# Lab notebook: an antibody Fv on the RNA-binding protein KhpA

The target is KhpA from *Rubrobacter xylanophilus*, a small RNA-binding protein of the KH-domain family; the chain used here may be one domain of it. The binder is an antibody Fv, a VH paired with a VL.

The site poses a mixed chemical problem. Target residues M38, G39, I42 and I49 lie on helices and offer a greasy, partly flat surface. Around them the charge changes sign over short distances: E15, E17, E35, E70 and D73 are acidic, while R32, R44 and R53 are basic. A binder has to cover the greasy part without burying polar groups that lack partners, and it has to set the right charge against each charged neighbor.

Structures and binding effects alike come from a structure prediction model's assessment of the interface; nothing here is measured.

Target sequence: MLRVLVRPLVERPEEVEVSGREEGSRVRLTLRVAEEDMGRVIGRQGRTINAIRKVVKAASVRLGKRVNVEVPD

Starting Fv, VH then VL: VH: QVQLKESGPGILQPSQTLSLTCSFSGFSLDDGYLRVSWIRQPSGKGLEWLAHIEDYGPDRYNPSLKSRLKISKDTSNNQVFLKITSVDTADTATYYCVQRPGRYWGQGTSVTVSS VL: DIVLTQSPGSLAVSLGQRATISCRASESVKEGSYNDMHWYQQKPGQPPKLLIYRASRRASGIPDRFSGSGSRTDFTLTINPVEADDVATYYCQQTLEYPFTFGAGTKLEIK

Here is the predicted structure of the unmutated complex.
């Protein structure tokens, strides 16, 4: 789901990558985008990425997991 | 162009609290997004990551100093802060604020903890 | 914590020759197709300056005589040809896992 939400937002959708790791009862999703697309994904004051997280959280409720989304370097 | 500038007390005595300020110019925290780390470097030594703050995630701390560190922000004044409690001589270093992914470093502020 | 071991600790290279600096991570810093390994240059009295990010991508304004390579645990910074302006200490950094960690540095000198 995270890739599907992000790809329309960016100039380089081919560089969008999502990877996941379990850390105990949590799942860490790592979102990678082209450097020039970081601002589009994060948004002003983080508003865009936080909206994306809310959608992902809603989808993850039926899986019983707490999902964290990180946007690394 | 983004510029970061650190400020701090210069000299402290052991047991005091170190308070550091990172001020931004060329970038507004109201209009952009926050993604700042604090890193320190003792004279002639390597680099140590201390803490990180961002608009879209939890604050993060180096566990070796975790109970002593507090990072915070003042978005309206374009500032980020770091406090280190109970300092000792091992905390003597130059302190940098850095906008991730390490593109913009402040010039650093020197802090000496003298006995 | 992911420990980064740089080698050598220092090196002296003639102008116009190649310098090679190694960074080895105690755990893989690769996630997906990306390696969270970065290289910095630091000259005395200055903050570090980003050279290479994601193992092999040059930061803006960095000349192409600086290059990065490697994957997972083994990474290399190459400077070719070395110029006088390259006298500095070079650091690798990983940002895959908290706490973020740096290598101990490699001092480059001109002989």
């Amino acid at each position: 789901m995270l890739r599907v939400l992000v790809r329309p937002l960016v100039e380089r959708p081919e560089e969008v990558e999502v990877s996941g790791r379990e850390e105990g009862s949590r799942v860490r999703l790592t979102l990678r985008v082209a450097e020039e697309d970081m601002g589009r994904v994060i948004g002003r004051q983080g508003r865009t990425i936080n909206a994306i997280r809310k959608v992902v959280k809603a989808a993850s409720v039926r899986l019983g997991k707490r999902v964290n989304v990180e946007v690394p370097d | 162009q983004v510029q970061l500038k650190e400020s701090g007390p210069g000299i402290l005595q052991p047991s005091q609290t170190l308070s550091l300020t990172c001020s931004f110019s060329g970038f507004s925290l109201d209009d952009g997004y926050l993604r700042v780390s604090w890193i320190r470097q003792p004279s002639g030594k390597g680099l140590e990551w201390l803490a990180h703050i961002e608009d879209y995630g939890p604050d993060r701390y180096n566990p070796s100093l975790k109970s002593r560190l507090k990072i915070s922000k003042d978005t309206s004044n374009n500032q980020v802060f770091l406090k280190i409690t109970s300092v000792d001589t091992a905390d003597t270093a130059t302190y940098y604020c850095v906008q991730r992914p390490g593109r913009y470093w402040g010039q650093g502020t020197s802090v000496t903890v003298s006995s | 914590d992911i420990v980064l071991t740089q080698s050598p600790g220092s090196l002296a290279v003639s102008l116009g020759q190649r310098a090679t600096i190694s960074c080895r991570a105690s755990e893989s810093v690769k996630e997906g197709s990306y390696n969270d390994m970065h290289w910095y240059q630091q000259k005395p009295g200055q903050p570090p300056k980003l050279l290479i990010y994601r193992a092999s991508r040059r930061a803006s304004g960095i000349p192409d005589r600086f290059s990065g390579s490697g994957s997972r645990t083994d990474f290399t910074l190459t400077i070719n040809p070395v110029e006088a302006d390259d006298v500095a200490t070079y650091y690798c950094q990983q940002t895959l896992e908290y706490p973020f960690t740096f290598g101990a540095g490699t001092k480059l000198e001109i002989k």

Residues are numbered sequentially along each chain, not by an antibody scheme. In the starting model, VH covers the helices and reaches D73 near the end of the target chain, while VL sits mainly against the strand residues E17, T30 and R32 and the helix residue E15. The starting Fv is the first template, and each mutant is compared with the template current at that point.

## VH around D73 and the helix surface

The first mutation is P101R in VH CDR-H3. Predicted binding is reduced. In the template, P101 rests against target D73, and VH R100 next to it forms a salt bridge with the same aspartate. An added arginine might be expected to suit an acidic residue, but the model does not settle on a placement for R101, so no replacement contact can be read. The contacts leave this loss unexplained. P101 stays.

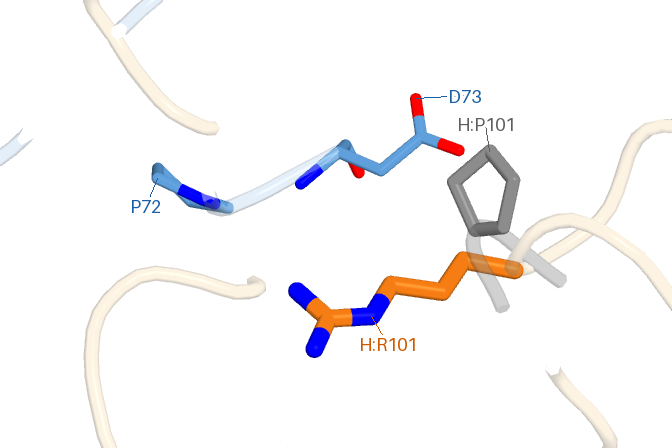
VH P101R beside target residues P72 and D73, with the old side chain in gray, the new one in orange and the target's residues in blue. Dashes in these pictures mark polar contacts in a single prediction; a bond that most other predictions lack is treated as absent in the text.

Next comes Y33W in VH CDR-H1, and again predicted binding is reduced. Y33 lies against target G39 and I42, its ring covering a glycine and a greasy side chain. Tryptophan is also aromatic, but larger, and its position in the mutant is not resolved with confidence. A plausible reading is that the extra bulk is hard to fit here. The template keeps Y33.

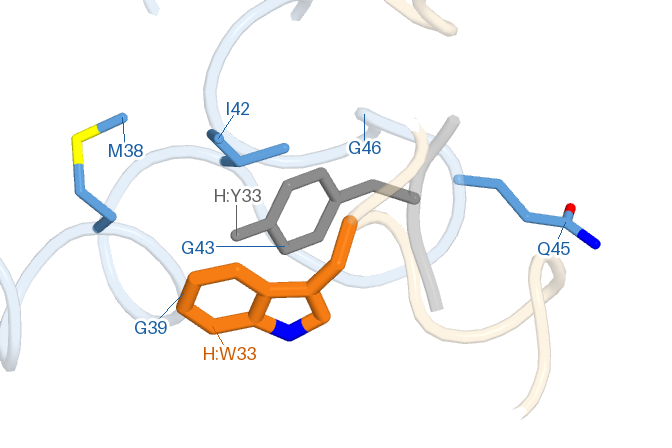
VH Y33W near target residues M38, G39, I42, G43, Q45 and G46.

The H52K mutant changes a residue in VH CDR-H2, and predicted binding is improved. H52 has no lasting contact with the target in the template. K52 forms a salt bridge with D73, while VH R100 gives up its own salt bridge with that residue. The likely benefit is a positive charge placed beside an acidic group by a position that was otherwise idle. H52K is carried forward, and the template now contains K52.

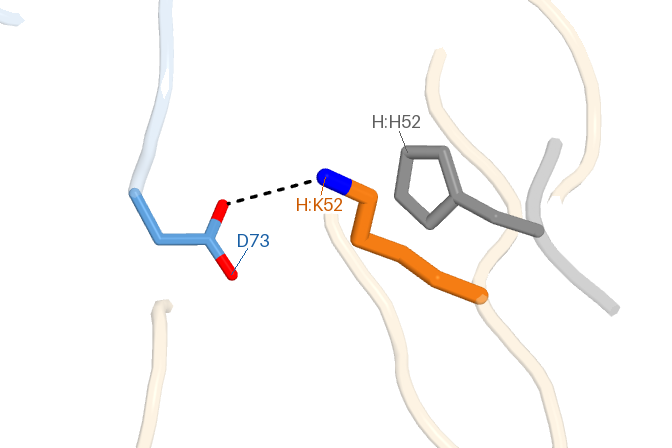
VH H52K near target residue D73.

## VL at R32 and VH CDR-H1 on the helices

In VL CDR-L1, the mutation D36E leaves predicted binding unchanged. D36 forms a salt bridge with target R32, and E36 forms the same one. Nearby, VL E31 shifts its contact from T30 to R32. Both side chains carry a negative charge, which is probably what matters to R32; the slightly longer glutamate brings no visible advantage. The template keeps D36.

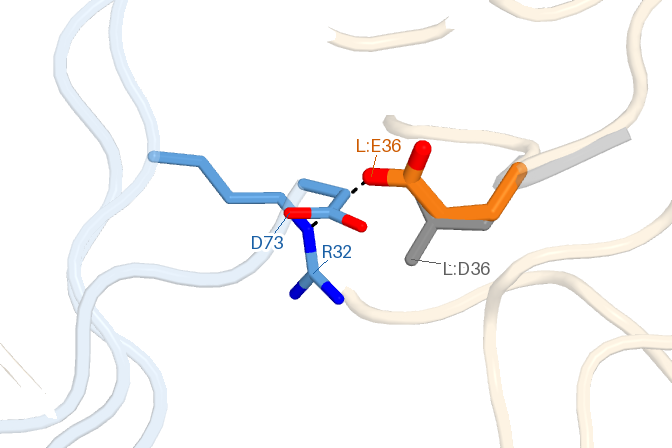
VL D36E near target residues R32 and D73.

Back at VH position 33, the Y33K mutant shows a large predicted loss. The tyrosine's contacts with G39 and I42 are the ones at stake, and the model finds no dependable placement for the lysine that replaces it. Lysine has no ring and carries a charge, so it is probably a poor match for a greasy helix surface. Y33 remains in the template.

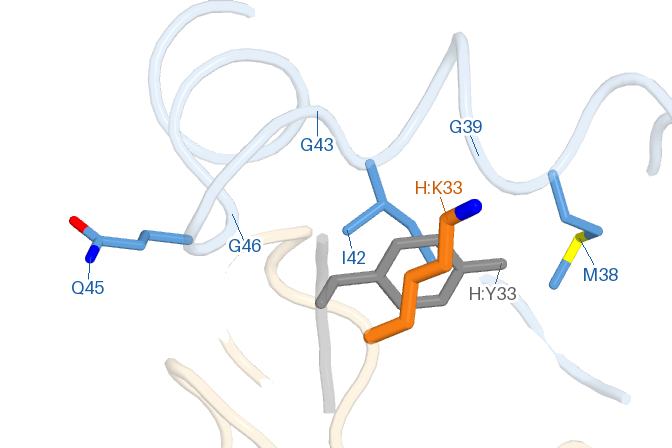
VH Y33K near target residues M38, G39, I42, G43, Q45 and G46.

For R35D, also in VH CDR-H1, predicted binding is strongly reduced. In the current template, VH R35 forms a salt bridge with target E35. The mutation reverses the charge at this position, and the position of D35 is left uncertain by the model. An aspartate near target E35 would probably meet repulsion where the arginine finds attraction. R35 stays in place.

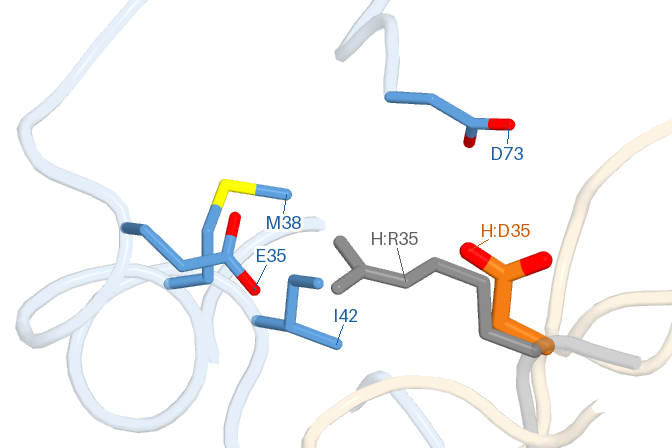
VH R35D laid onto the earlier design's pose, near target residues E35, M38, I42 and D73.

## VH CDR-H2 between Q45 and D73

With D55T in VH CDR-H2, the predicted loss is large. D55 sits against target Q45, and T55 makes no lasting contact. The disturbance also spreads: VH R103 leaves E35, VL R54 loses a hydrogen bond to the backbone of V33, and VL R57 loses its salt bridge with E15. VH R100 gains a salt bridge with E35, and the backbone of VL L96 gains a hydrogen bond to R28, but these do not make up the difference. One lost contact with Q45 seems too little to account for the whole effect, and the contacts do not show why the rest of the interface moves. The template keeps D55.

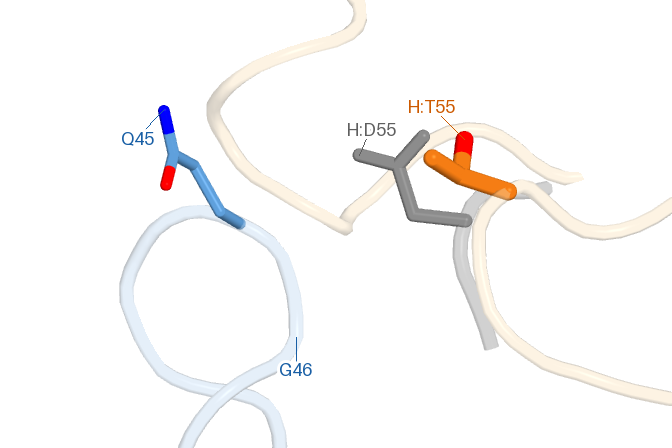
VH D55T near target residues Q45 and G46.

The E54R mutant alters the neighboring CDR-H2 residue, and predicted binding is unchanged. E54 sits close to D73, with two negative charges near each other. R54 looks better on paper, with a salt bridge to target E70 and a side-chain hydrogen bond to the backbone of V71. VH K52 also comes to rest against D73, VH Y56 gains a hydrogen bond to D73, and VL E31 touches R32. Against this, Y56 loses its contact with I49. Perhaps that greasy contact offsets some of the polar gains, but the model does not separate the contributions. E54 stays.

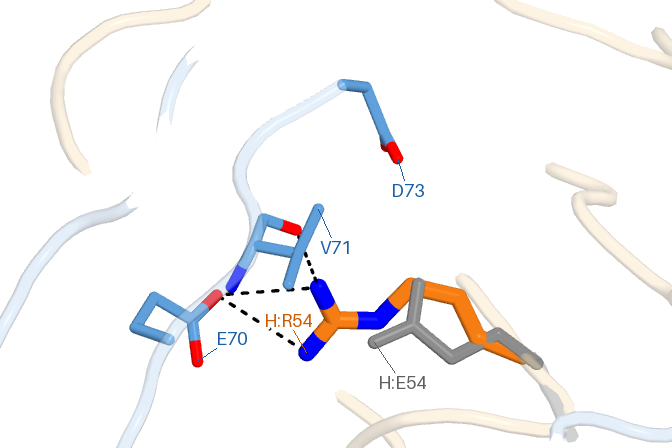
VH E54R near target residues E70, V71 and D73.

## The greasy patch and the neighboring CDR-H1 backbone

The Y33Q mutant returns to VH CDR-H1, and predicted binding is reduced. Q33 still touches G39 but no longer reaches I42. Two contacts with Q45 disappear as well, the backbone-to-backbone hydrogen bond from VH G32 and the contact from VH D55, while VH R35 moves against M38. Glutamine is polar and has no ring, so it probably covers the greasy surface less well than tyrosine. Y33 is retained.

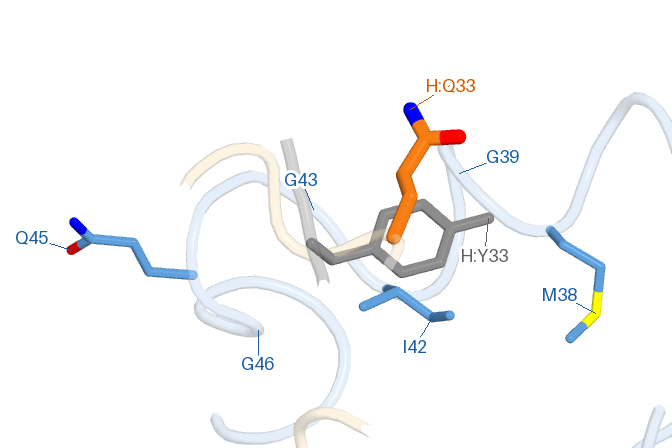
VH Y33Q near target residues M38, G39, I42, G43, Q45 and G46.

In CDR-H2, the mutation Y56F gives a predicted gain. Y56 lies against I42, I49 and V71, and its backbone hydrogen-bonds to R53. F56 keeps I42, I49 and the backbone bond but loses V71. Elsewhere, VH Y33 now reaches M38, and VH R35 gains a hydrogen bond to the backbone of P72 and a contact with D73, while VH D31 loses its salt bridge with R44. The change removes a single hydroxyl, so the simplest inference is that a fully nonpolar ring suits the isoleucines better. Y56F is carried forward, and the template now holds K52 and F56.

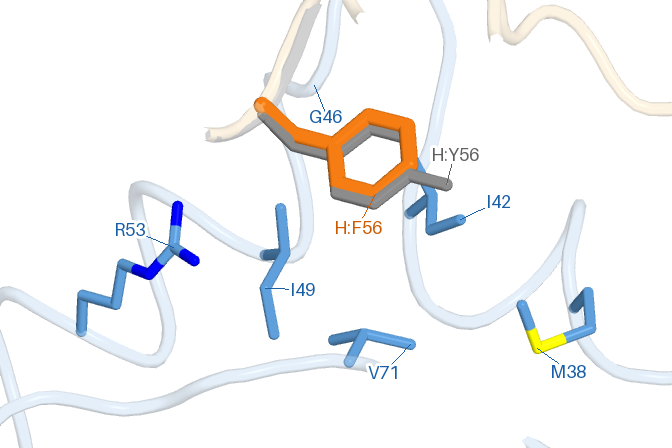
VH Y56F near target residues M38, I42, G46, I49, R53 and V71.

Mutation G32Q, at the tip of VH CDR-H1, leaves predicted binding unchanged. G32 meets the target through a backbone-to-backbone hydrogen bond with Q45, and Q32 keeps it. Since the backbone makes this contact, the added side chain probably matters little. The template keeps G32.

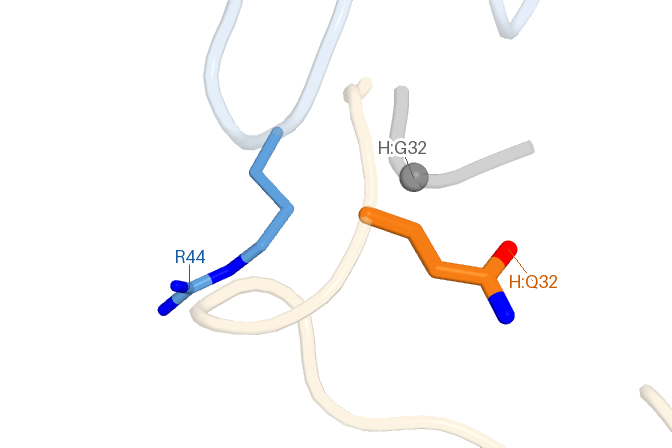
VH G32Q near target residue R44.

For G32D, at the same position, there is again no predicted change. The backbone bond to Q45 survives here too. The new negative charge forms no recorded contact with the nearby basic residue R44, which fits a side chain that contributes little. The glycine stays.

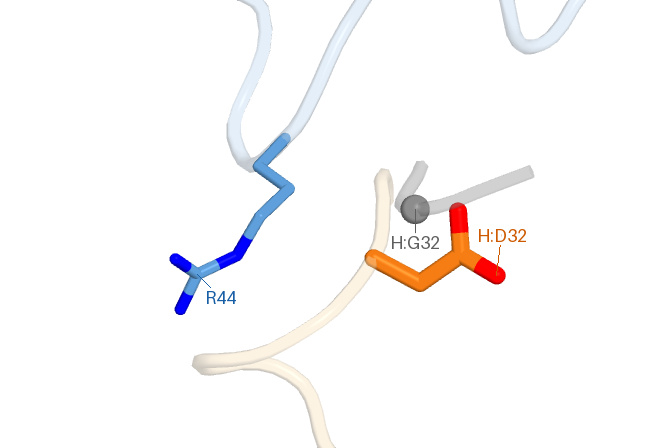
VH G32D near target residue R44.

## CDR-H3 near E35 and the tip of CDR-H1

P101R is made again in VH CDR-H3, this time in the template carrying K52 and F56. Predicted binding is improved. P101 touches only D73; R101 keeps that contact and adds a salt bridge with target E35. VH E54 also no longer sits close to the like-charged D73. A positive side chain between two acidic residues is a reasonable explanation for the gain. The same mutation gives a loss in the starting Fv, so its effect depends on the surroundings, though the contacts do not show whether K52, F56 or both make the difference. P101R is carried forward, and the template now holds K52, F56 and R101.

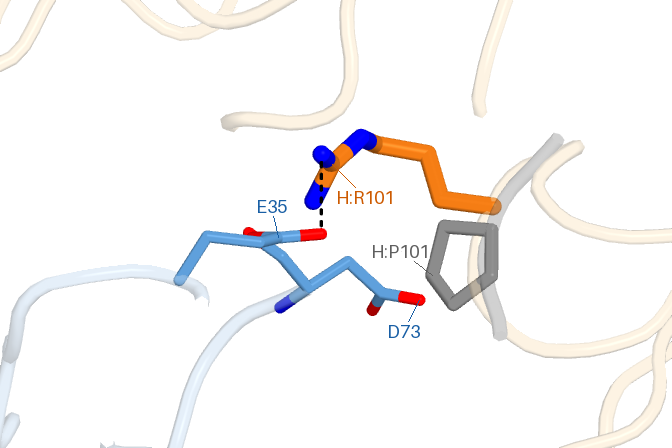
VH P101R near target residues E35 and D73.

In the D31V mutant, in CDR-H1, predicted binding is unchanged. D31 lies against G39 in this template, and V31 makes no lasting contact. The salt bridge that D31 forms with R44 in the starting model is already absent, so the aspartate's charge probably has little left to do. The template keeps D31.

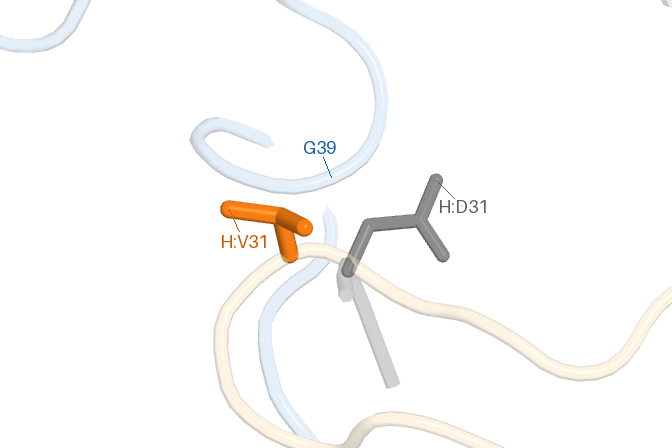
VH D31V near target residue G39.

The next mutation, G32H, leaves predicted binding at the level of the template. In the present model G32 makes only marginal contact with G43, R44 and Q45, and H32 makes none that lasts. With so little at stake, a neutral result is unsurprising. G32 remains.

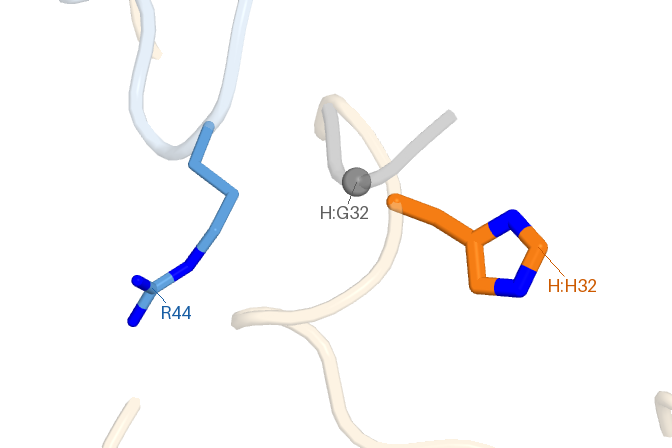
VH G32H near target residue R44.

## VL at E17, then VH on the greasy patch

In VL CDR-L1, mutation S33L reduces predicted binding. S33 is hydrogen-bonded to target E17 through both its backbone and its side chain. L33 still lies against E17, but both hydrogen bonds are gone. Leucine's side chain cannot form hydrogen bonds, so it is probably a poor partner for a charged glutamate. The template keeps S33.

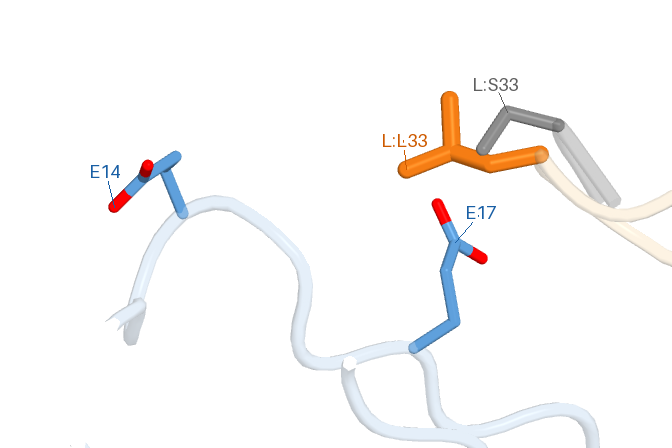
VL S33L near target residues E14 and E17.

With Y33L, in VH CDR-H1, the predicted loss is large. L33 keeps M38 and I42 but loses G39. VH R35 gives up its hydrogen bond to the backbone of P72, VH K52 its salt bridge with D73, and VH D55 its contact with Q45. New contacts from R35 to M38, and from F56 to Q45 and G46, do not compensate. Leucine is nonpolar, so greasiness alone appears insufficient here; the aromatic ring probably matters too. Y33 stays.

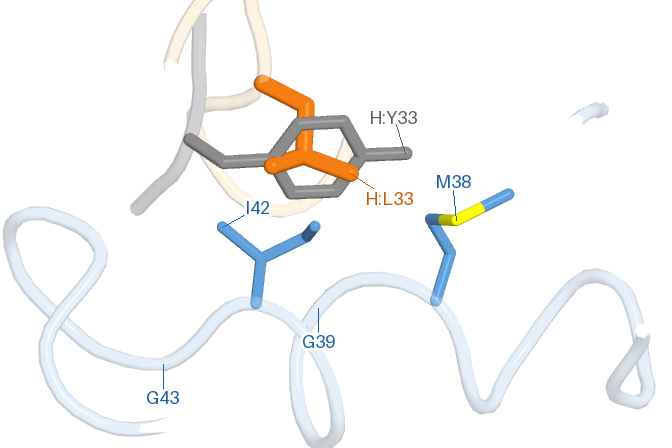
VH Y33L near target residues M38, G39, I42 and G43.

The F56Y mutant puts the hydroxyl back in VH CDR-H2, and predicted binding is strongly reduced. Y56 keeps every direct contact of F56: I42, I49 and the backbone hydrogen bond to R53. The recorded losses lie elsewhere, in the salt bridge from VH K52 to D73 and the contact from VL E31 to S19. The hydroxyl is probably unwelcome beside the isoleucines, although the direct contacts do not show why the effect is so large. The template keeps F56.

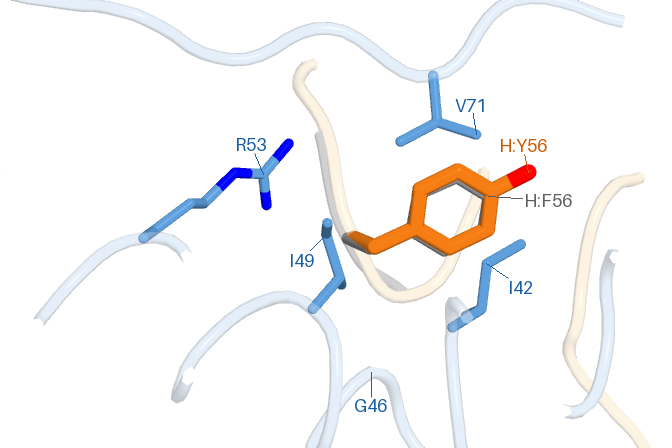
VH F56Y near target residues I42, G46, I49, R53 and V71.

## The assembled interface

The best design is therefore the template with three VH mutations, H52K, Y56F and P101R, and an unmutated VL. Its predicted gain over the starting Fv is large, and its interface is modelled with confidence.

Final Fv, VH then VL: VH: QVQLKESGPGILQPSQTLSLTCSFSGFSLDDGYLRVSWIRQPSGKGLEWLAKIEDFGPDRYNPSLKSRLKISKDTSNNQVFLKITSVDTADTATYYCVQRRGRYWGQGTSVTVSS VL: DIVLTQSPGSLAVSLGQRATISCRASESVKEGSYNDMHWYQQKPGQPPKLLIYRASRRASGIPDRFSGSGSRTDFTLTINPVEADDVATYYCQQTLEYPFTFGAGTKLEIK

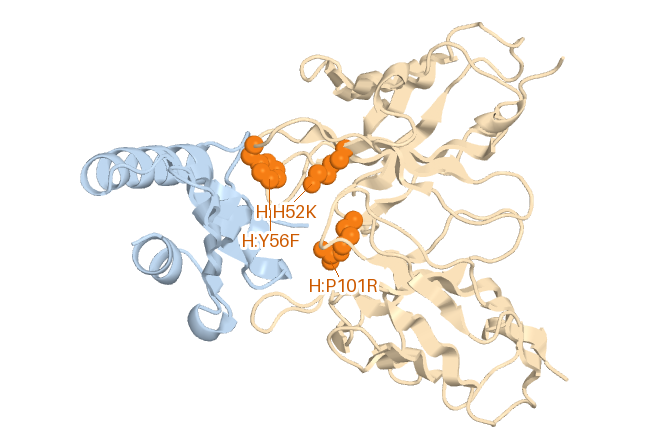
The whole final complex, with the target in pale blue, the binder in pale orange and the side chains that differ from the start as orange spheres.

## What this target wants from a binder

The predictions favor an aromatic center with matched charges around it. At VH position 33, which faces M38, G39 and I42, tyrosine is preferred to everything tried. Tryptophan, glutamine, lysine and leucine all lower predicted binding, which suggests a ring of moderate size rather than just bulk or greasiness. At VH position 56, against I42 and I49, phenylalanine is favored over tyrosine in both directions of the exchange, so an extra hydroxyl is best avoided there.

The acidic residues D73 and E35 call for positive side chains from VH. Lysine at 52 reaches D73, and arginine at 35 is strongly preferred to aspartate. Arginine at 101 helps only once K52 and F56 are present, so it should be judged in that setting. More positive charge is not always better: E54R gains a salt bridge with E70 without a predicted benefit.

Aspartate at VH 55, beside Q45, is worth keeping over threonine, though the reason for the large loss is unclear. The tip of CDR-H1 is more forgiving: position 32 accepts glutamine, aspartate or histidine, and position 31 accepts valine, all without a predicted change.

On the VL side, R32 wants a negative partner at position 36, where aspartate and glutamate serve equally well. E17 favors a small, hydrogen-bonding serine at position 33 over leucine. VL R57 with E15 and VL Y34 with E15, E17 and R32 also belong to the final modelled interface, but neither is mutated here, so their importance remains an expectation.